Designing an antibody Fv against a bacterial DUF2188 domain

This site posed a problem of charge and hydrogen bonding. Arginines and aspartates lay close together along its strands and loops, beside a polar helix, with only scattered nonpolar surface. A binder had to complement both signs of charge and replace the hydrogen bonds that these groups would otherwise make with water.

The target was a bacterial DUF2188 domain-containing protein, possibly just one domain of it: MANYHVTQKKGQDGWNVQKEGGKKASAVASTQKQAEQLAKQFSSNNGGGEVRIHRPNGGPIRDSDTVKPGNDPKSIKDTKY

The starting Fv had these heavy (HC) and light (LC) chains: VH: EVQLVESGGGLVKPGGSLKLSCAASGFTFSKKPMSWVRQSPEKRLEWVAEVEPGSGKPYYPDTLTGRFTISRDNAKNTLYLEMTSLRSEDTAMYYCASLNSRISYWGQGTLVTVSA VL: DIVMTQSPSSLAVSVGEKVTMSCRSSQSLDEEDSDKIYVAWFQQKPGQSPKMLIYWTSTRVSGVPDRFTGSGSGTDFTLTISSVQAEDLAVYYCKQSVYLDTFGGGTKLEIK

Modelled complex:
Amino acid sequence: MANYHVTQKKGQDGWNVQKEGGKKASAVASTQKQAEQLAKQFSSNNGGGEVRIHRPNGGPIRDSDTVKPGNDPKSIKDTKY
Amino acid sequence: EVQLVESGGGLVKPGGSLKLSCAASGFTFSKKPMSWVRQSPEKRLEWVAEVEPGSGKPYYPDTLTGRFTISRDNAKNTLYLEMTSLRSEDTAMYYCASLNSRISYWGQGTLVTVSA
Amino acid sequence: DIVMTQSPSSLAVSVGEKVTMSCRSSQSLDEEDSDKIYVAWFQQKPGQSPKMLIYWTSTRVSGVPDRFTGSGSGTDFTLTISSVQAEDLAVYYCKQSVYLDTFGGGTKLEIK
Repeated sequence: MANYHVTQKKGQDGWNVQKEGGKKASAVASTQKQAEQLAKQFSSNNGGGEVRIHRPNGGPIRDSDTVKPGNDPKSIKDTKY
Repeated sequence: EVQLVESGGGLVKPGGSLKLSCAASGFTFSKKPMSWVRQSPEKRLEWVAEVEPGSGKPYYPDTLTGRFTISRDNAKNTLYLEMTSLRSEDTAMYYCASLNSRISYWGQGTLVTVSA
Repeated sequence: DIVMTQSPSSLAVSVGEKVTMSCRSSQSLDEEDSDKIYVAWFQQKPGQSPKMLIYWTSTRVSGVPDRFTGSGSGTDFTLTISSVQAEDLAVYYCKQSVYLDTFGGGTKLEIK
């Protein structure tokens, strides 16, 4: 499970992509949309999880997307019945 | 079906304290931010607290400065709001909610009345 | 804090009429680095909890009738009901989530 946060610190240009529990950003993007794309890609590549989109200026979460794993065996994850 | 059931409201004197609870079911509680939103007798809605999933980090509006404490117990699927130093303007219906920009789940509310 | 001011505070219309209500923010809700404008509209029928109708200014929640339309940018936002039905009797609230959530004061819709 790999949850990622899309954040913007006060006064920052652009948006951080940060793994939950990590100390440093995994990437920085110029727009929220670009940061979301990266966060979803990172989450998918790391077992899937939640991408948490924050308010600007260090604010709390305002949106979330659930990302399914990209590299797990298809028969286990994609065919859950 | 999603259910949010608040409890713990009642009548309290100014300066008093009260702890609200919200029992959640029908969704993965531990993955969702949880909030309290209150509605005054004049029908004005005010967000009063939110707690993140995972970290449990709380957020409050500046106007409530240290009187309310939100917390969550993911093992019990329960959200809490501890209110202290209550004032008459805190009289409201207190809703338990799970909100983000696209999703809105609300309980039926618990009434808090602060009156001398 | 961002103040959301709704108008009118109340109105009464007949079934079938068009209704437009507005919500104005104390500062622009446009975000230069975001592709979304975080304004939502809620409906609260008598005796019920609020229910989200519109998010991201103009996107309807699944199941919400298409007679409800949201629009706007900057500081000015509207909710339009193209042909009011009896069941639309409610108070309508806007909410911004650009920063910490704030709600408008509400517009009460009555049916004549």

Residues are numbered sequentially along each chain, not by an antibody scheme. All structures and outcomes here were computed, not measured. Each mutant was compared with the parent sequence, meaning the best design up to that point.

HC S101H, in CDR-H3, scored far below the parent sequence. Ser101 had paired backbone to backbone with target Arg62 and hydrogen-bonded to target Asp63. Histidine rested against Asp63 and bonded to the target's Ser64 backbone instead, while HC Arg102 lost its salt bridge to Asp63. The ring was probably too bulky for so close an approach to the strand.

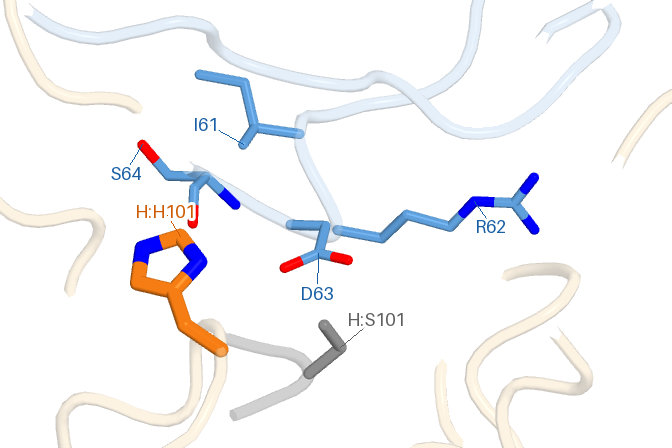
HC S101H near target Ile61, Arg62, Asp63 and Ser64, with the old binder laid onto the new pose, the old side chain gray, the new one orange and target residues blue. Each close-up shows one of several predicted models, with close polar atoms joined by dashes; the text counts only contacts that most of the models share.

LC S34T, in CDR-L1, ranked worse. Ser34 had both touched and hydrogen-bonded to Gln32 on the target helix, and threonine kept only the touch. Its extra methyl group may have turned the hydroxyl away from the glutamine.

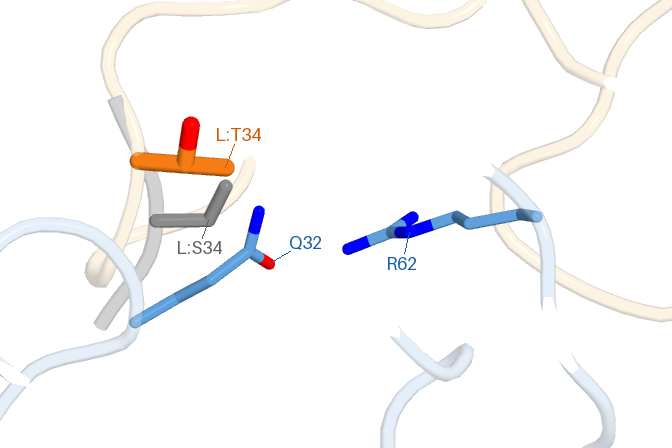
LC S34T with target Gln32 and Arg62.

LC D35P was predicted to impair binding severely. Asp35 had lain against target Lys33, but the mutant could not be placed on the target with confidence. Proline removes the charge and the backbone NH and restricts the loop's shape, any of which could have mattered.

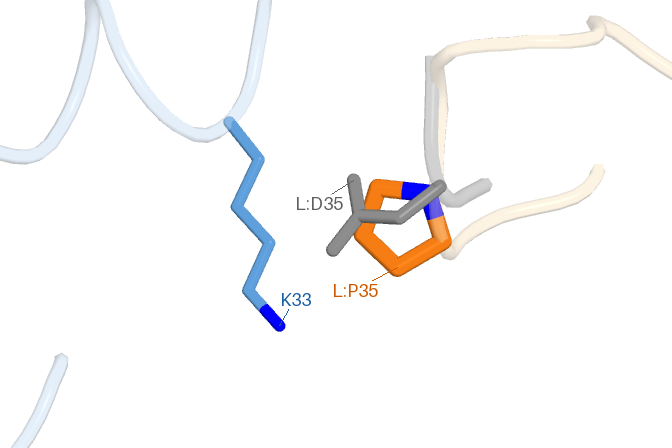
LC D35P with target Lys33.

LC V98E, in CDR-L3, also ranked far worse. Val98 had only grazed target Arg55, Pro56 and Arg62. An acid might seem suited to those arginines, yet no reliable complex emerged, leaving no contacts to explain the result.

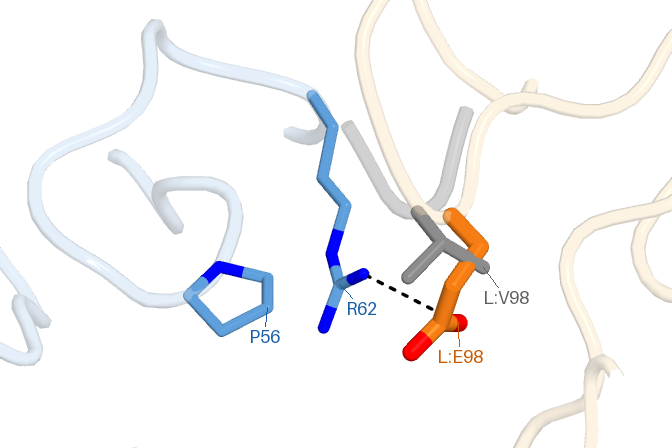
LC V98E with target Pro56 and Arg62.

LC Y99I scored about level with the parent sequence and was not kept. Tyr99 had leaned on target Pro56 and bonded through its backbone to target Arg55, whereas isoleucine made no lasting contact. The backbones of LC Ser97 and Leu100 took up Arg55, and LC Glu31 met Pro56, which plausibly made up the loss.

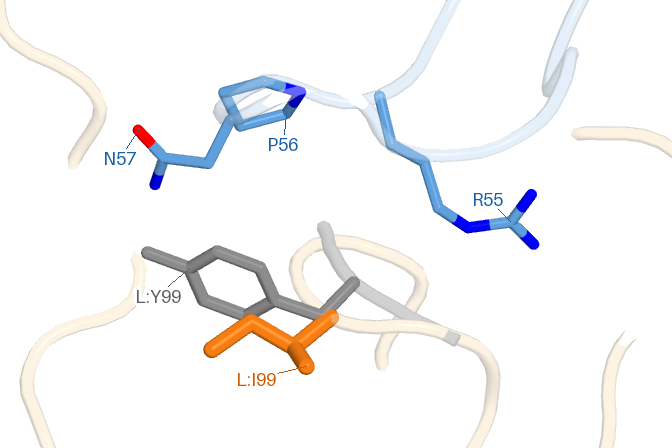
LC Y99I with target Arg55, Pro56 and Asn57.

LC V98T was predicted to improve binding and became the parent sequence. Where valine had made only glancing contact, Thr98 hydrogen-bonded through its backbone to target Arg62. The LC Ser97 backbone gained a bond to target Arg55, and LC Asp33 gained bonds to target Gly14 and Trp15. Threonine keeps valine's size and branching while adding polarity, so it may have settled the loop against the arginines in a way that the longer, charged glutamate could not.

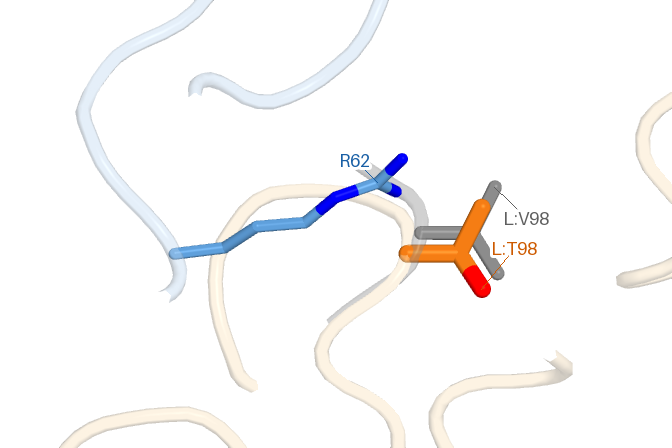
LC V98T with target Arg62.

On this new background, LC S34T again scored below the parent sequence. Threonine still touched target Gln32 without hydrogen-bonding to it. LC Asp33 also shifted, trading its new bonds to target Gly14 and Trp15 for other contacts with Trp15 and Thr31.

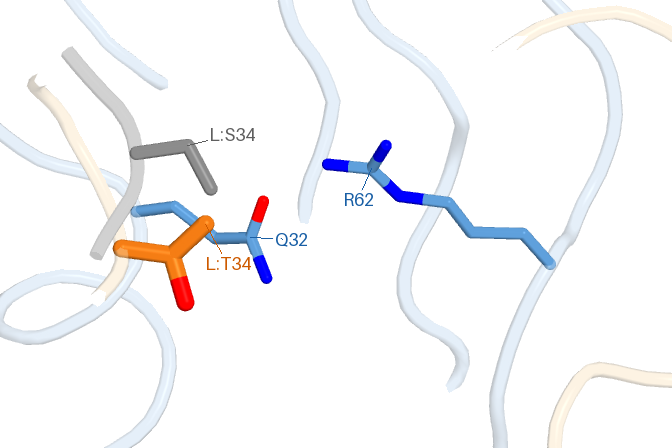
LC S34T in the Thr98 background, with target Gln32 and Arg62.

Predicted affinity was lower for LC S34R. Arginine exchanged the serine's hold on target Gln32 for a salt bridge to target Glu36, but also brought its positive charge near target Arg62. Farther away, HC Pro53 left target Arg52 and HC Asn100 left target Asp63. The new ion pair apparently did not repay these costs.

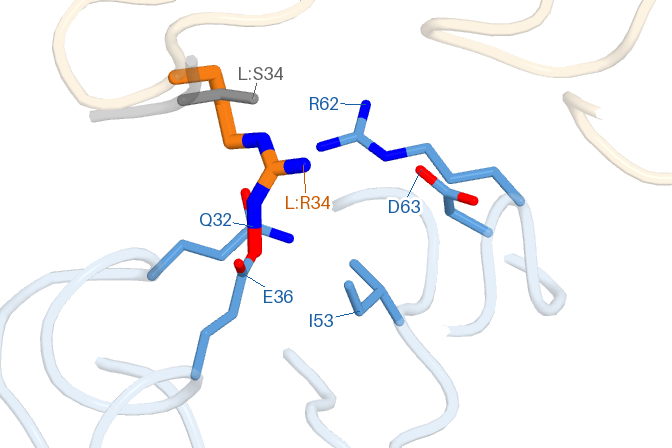
LC S34R with target Gln32, Glu36, Ile53, Arg62 and Asp63, the old binder laid onto the new pose.

HC S101H, now combined with LC Thr98, was predicted to bind far worse. Serine's hydrogen bonds to the target's Arg62 backbone and to Asp63 all disappeared, and histidine merely lay against Asp63. This again suggested too little room for a ring.

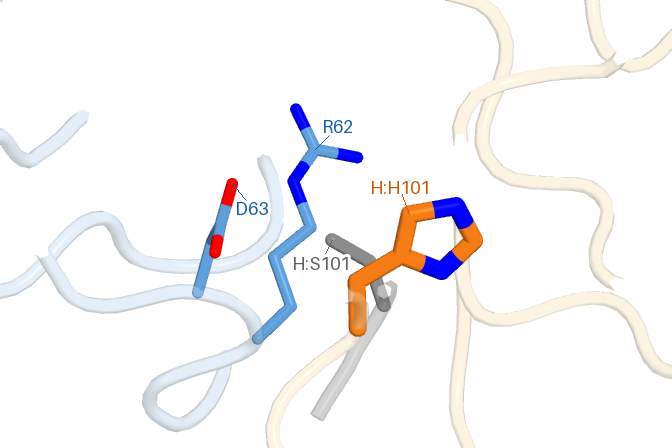
HC S101H in the LC Thr98 background, with target Arg62 and Asp63.

LC S34L ranked worse than the parent sequence. Leucine could not replace the hydrogen bond to target Gln32 and only brushed that residue and Glu36. This polar helix face seemed to offer a hydrophobic side chain little in return.

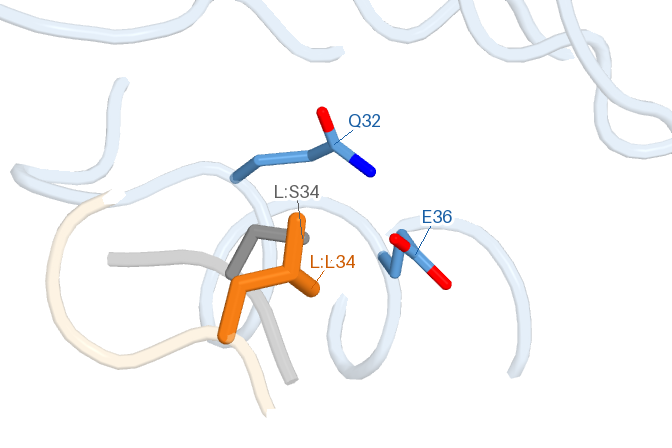
LC S34L with target Gln32 and Glu36, the old binder laid onto the new pose.

HC K57Q, in CDR-H2, left predicted affinity essentially unchanged and was not carried forward. Neither lysine nor glutamine held a contact with the target, so the charge there probably mattered little.

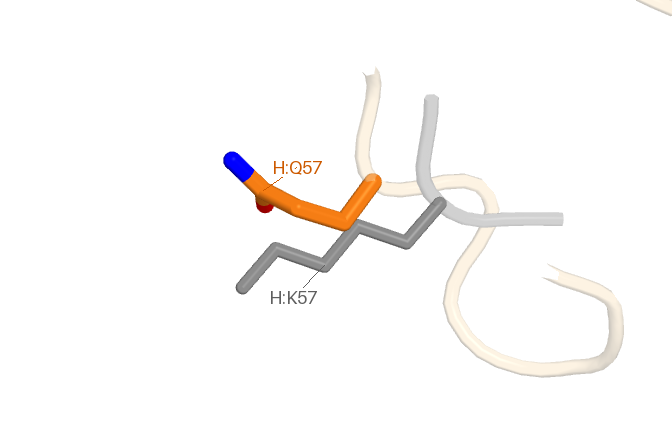
HC K57Q, with no target residue close enough to be drawn.

LC L100E scored below the parent sequence. Leu100 had sat against target Pro60, one of the site's few nonpolar surfaces. Glutamate gave that up and scarcely reached target Arg55, forming no salt bridge to compensate. LC Asp33 also lost its bonds to target Gly14 and Trp15.

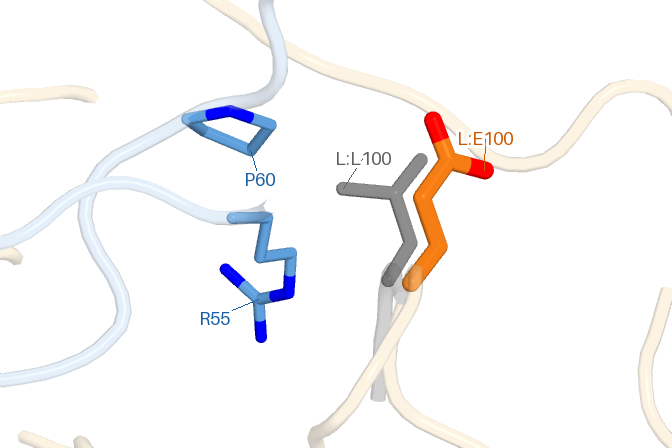
LC L100E with target Arg55 and Pro60.

LC S34G was predicted to bind worse. Glycine lost the contact with target Gln32 altogether, and LC Asp33 again let go of target Gly14 and Trp15. Bulk alone therefore could not explain this position. Every replacement, larger or smaller, had lost the hydrogen bond to Gln32, making that bond the likeliest reason serine was preferred.

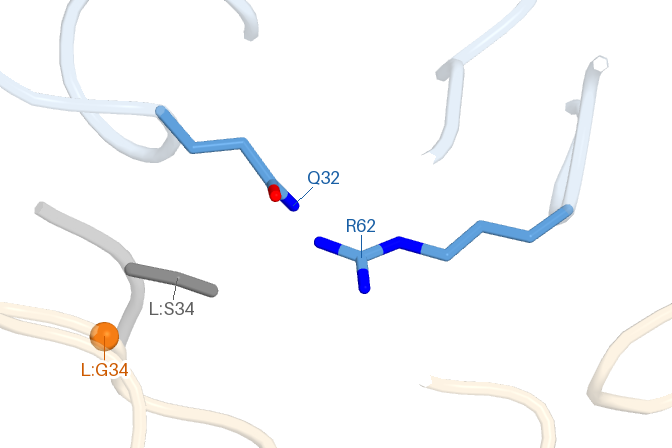
LC S34G with target Gln32 and Arg62.

HC Y59N, in CDR-H2, scored above the parent sequence and replaced it. Asparagine lay against target Pro60 as tyrosine had, so that contact did not need an aromatic ring. HC Ser101 lost its bond to target Asp63, and LC Tyr99 came away from target Pro56. With no new contact formed, the modelled interface did not explain the gain.

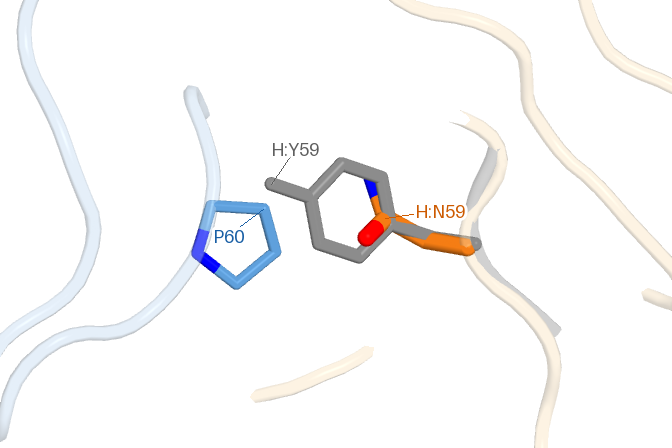
HC Y59N with target Pro60.

With HC Asn59 in place, HC S101H ranked worse. Serine's bonds to the target's Arg62 backbone vanished, and histidine hardly reached target Asp63. HC Arg102 lost its bond to the target's Ser64 backbone, and LC Thr98 lost its bond to Arg62. Because this parent already lacked the Ser101 bond to Asp63, the lost pairing with the strand was the more likely common cause across backgrounds.

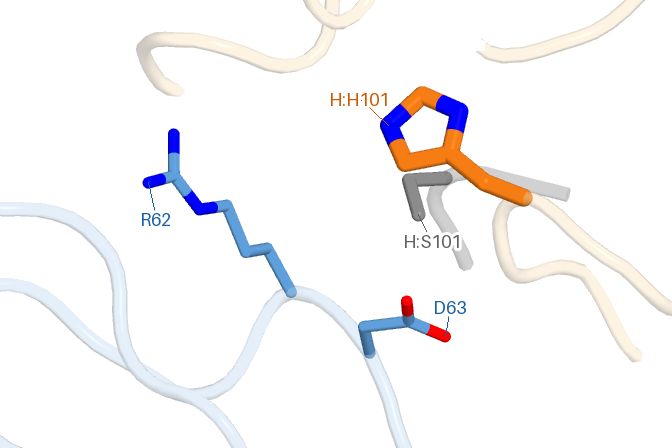
HC S101H in the Asn59 background, with target Arg62 and Asp63.

The best design carried LC V98T and HC Y59N. It ranked far better than the starting Fv and had a confidently predicted interface: VH: EVQLVESGGGLVKPGGSLKLSCAASGFTFSKKPMSWVRQSPEKRLEWVAEVEPGSGKPNYPDTLTGRFTISRDNAKNTLYLEMTSLRSEDTAMYYCASLNSRISYWGQGTLVTVSA VL: DIVMTQSPSSLAVSVGEKVTMSCRSSQSLDEEDSDKIYVAWFQQKPGQSPKMLIYWTSTRVSGVPDRFTGSGSGTDFTLTISSVQAEDLAVYYCKQSTYLDTFGGGTKLEIK

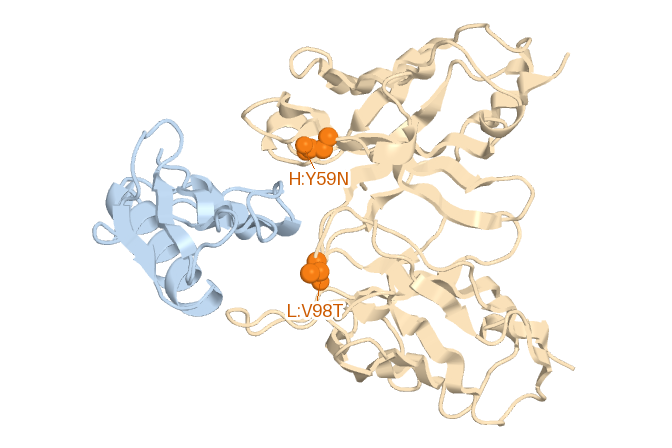
The whole final complex, with the target pale blue, the binder pale orange and side chains that differ from the start as orange spheres.

The predictions favored a binder that fitted closely against the target strand from Arg62 to Asp65. That meant a small serine at HC 101 for backbone pairing, beside HC Arg102, which bridged Asp63 and Asp65. The target's arginines were met by the CDR-L3 backbone, with a compact, neutral threonine preferred at LC 98, and by acids at LC Glu31 (to Arg62) and LC Asp101 (to Arg55). On the helix, Gln32 called for the unbranched hydroxyl of LC Ser34, supported by LC Asp33 and Tyr38, while LC Lys36 paired with Glu36. Target Pro60 was best covered by leucine at LC 100 and asparagine at HC 59. The salt-bridging residues were never mutated, so their importance was inferred from contacts alone.

LC 99 and HC 57 tolerated the substitutions tried. The predictions argued against histidine at HC 101, proline at LC 35, glutamate at LC 98 or 100, and every tested replacement of LC Ser34. On this highly charged surface, preserving well-placed hydrogen bonds was favored over adding a charge simply because an opposite one lay nearby.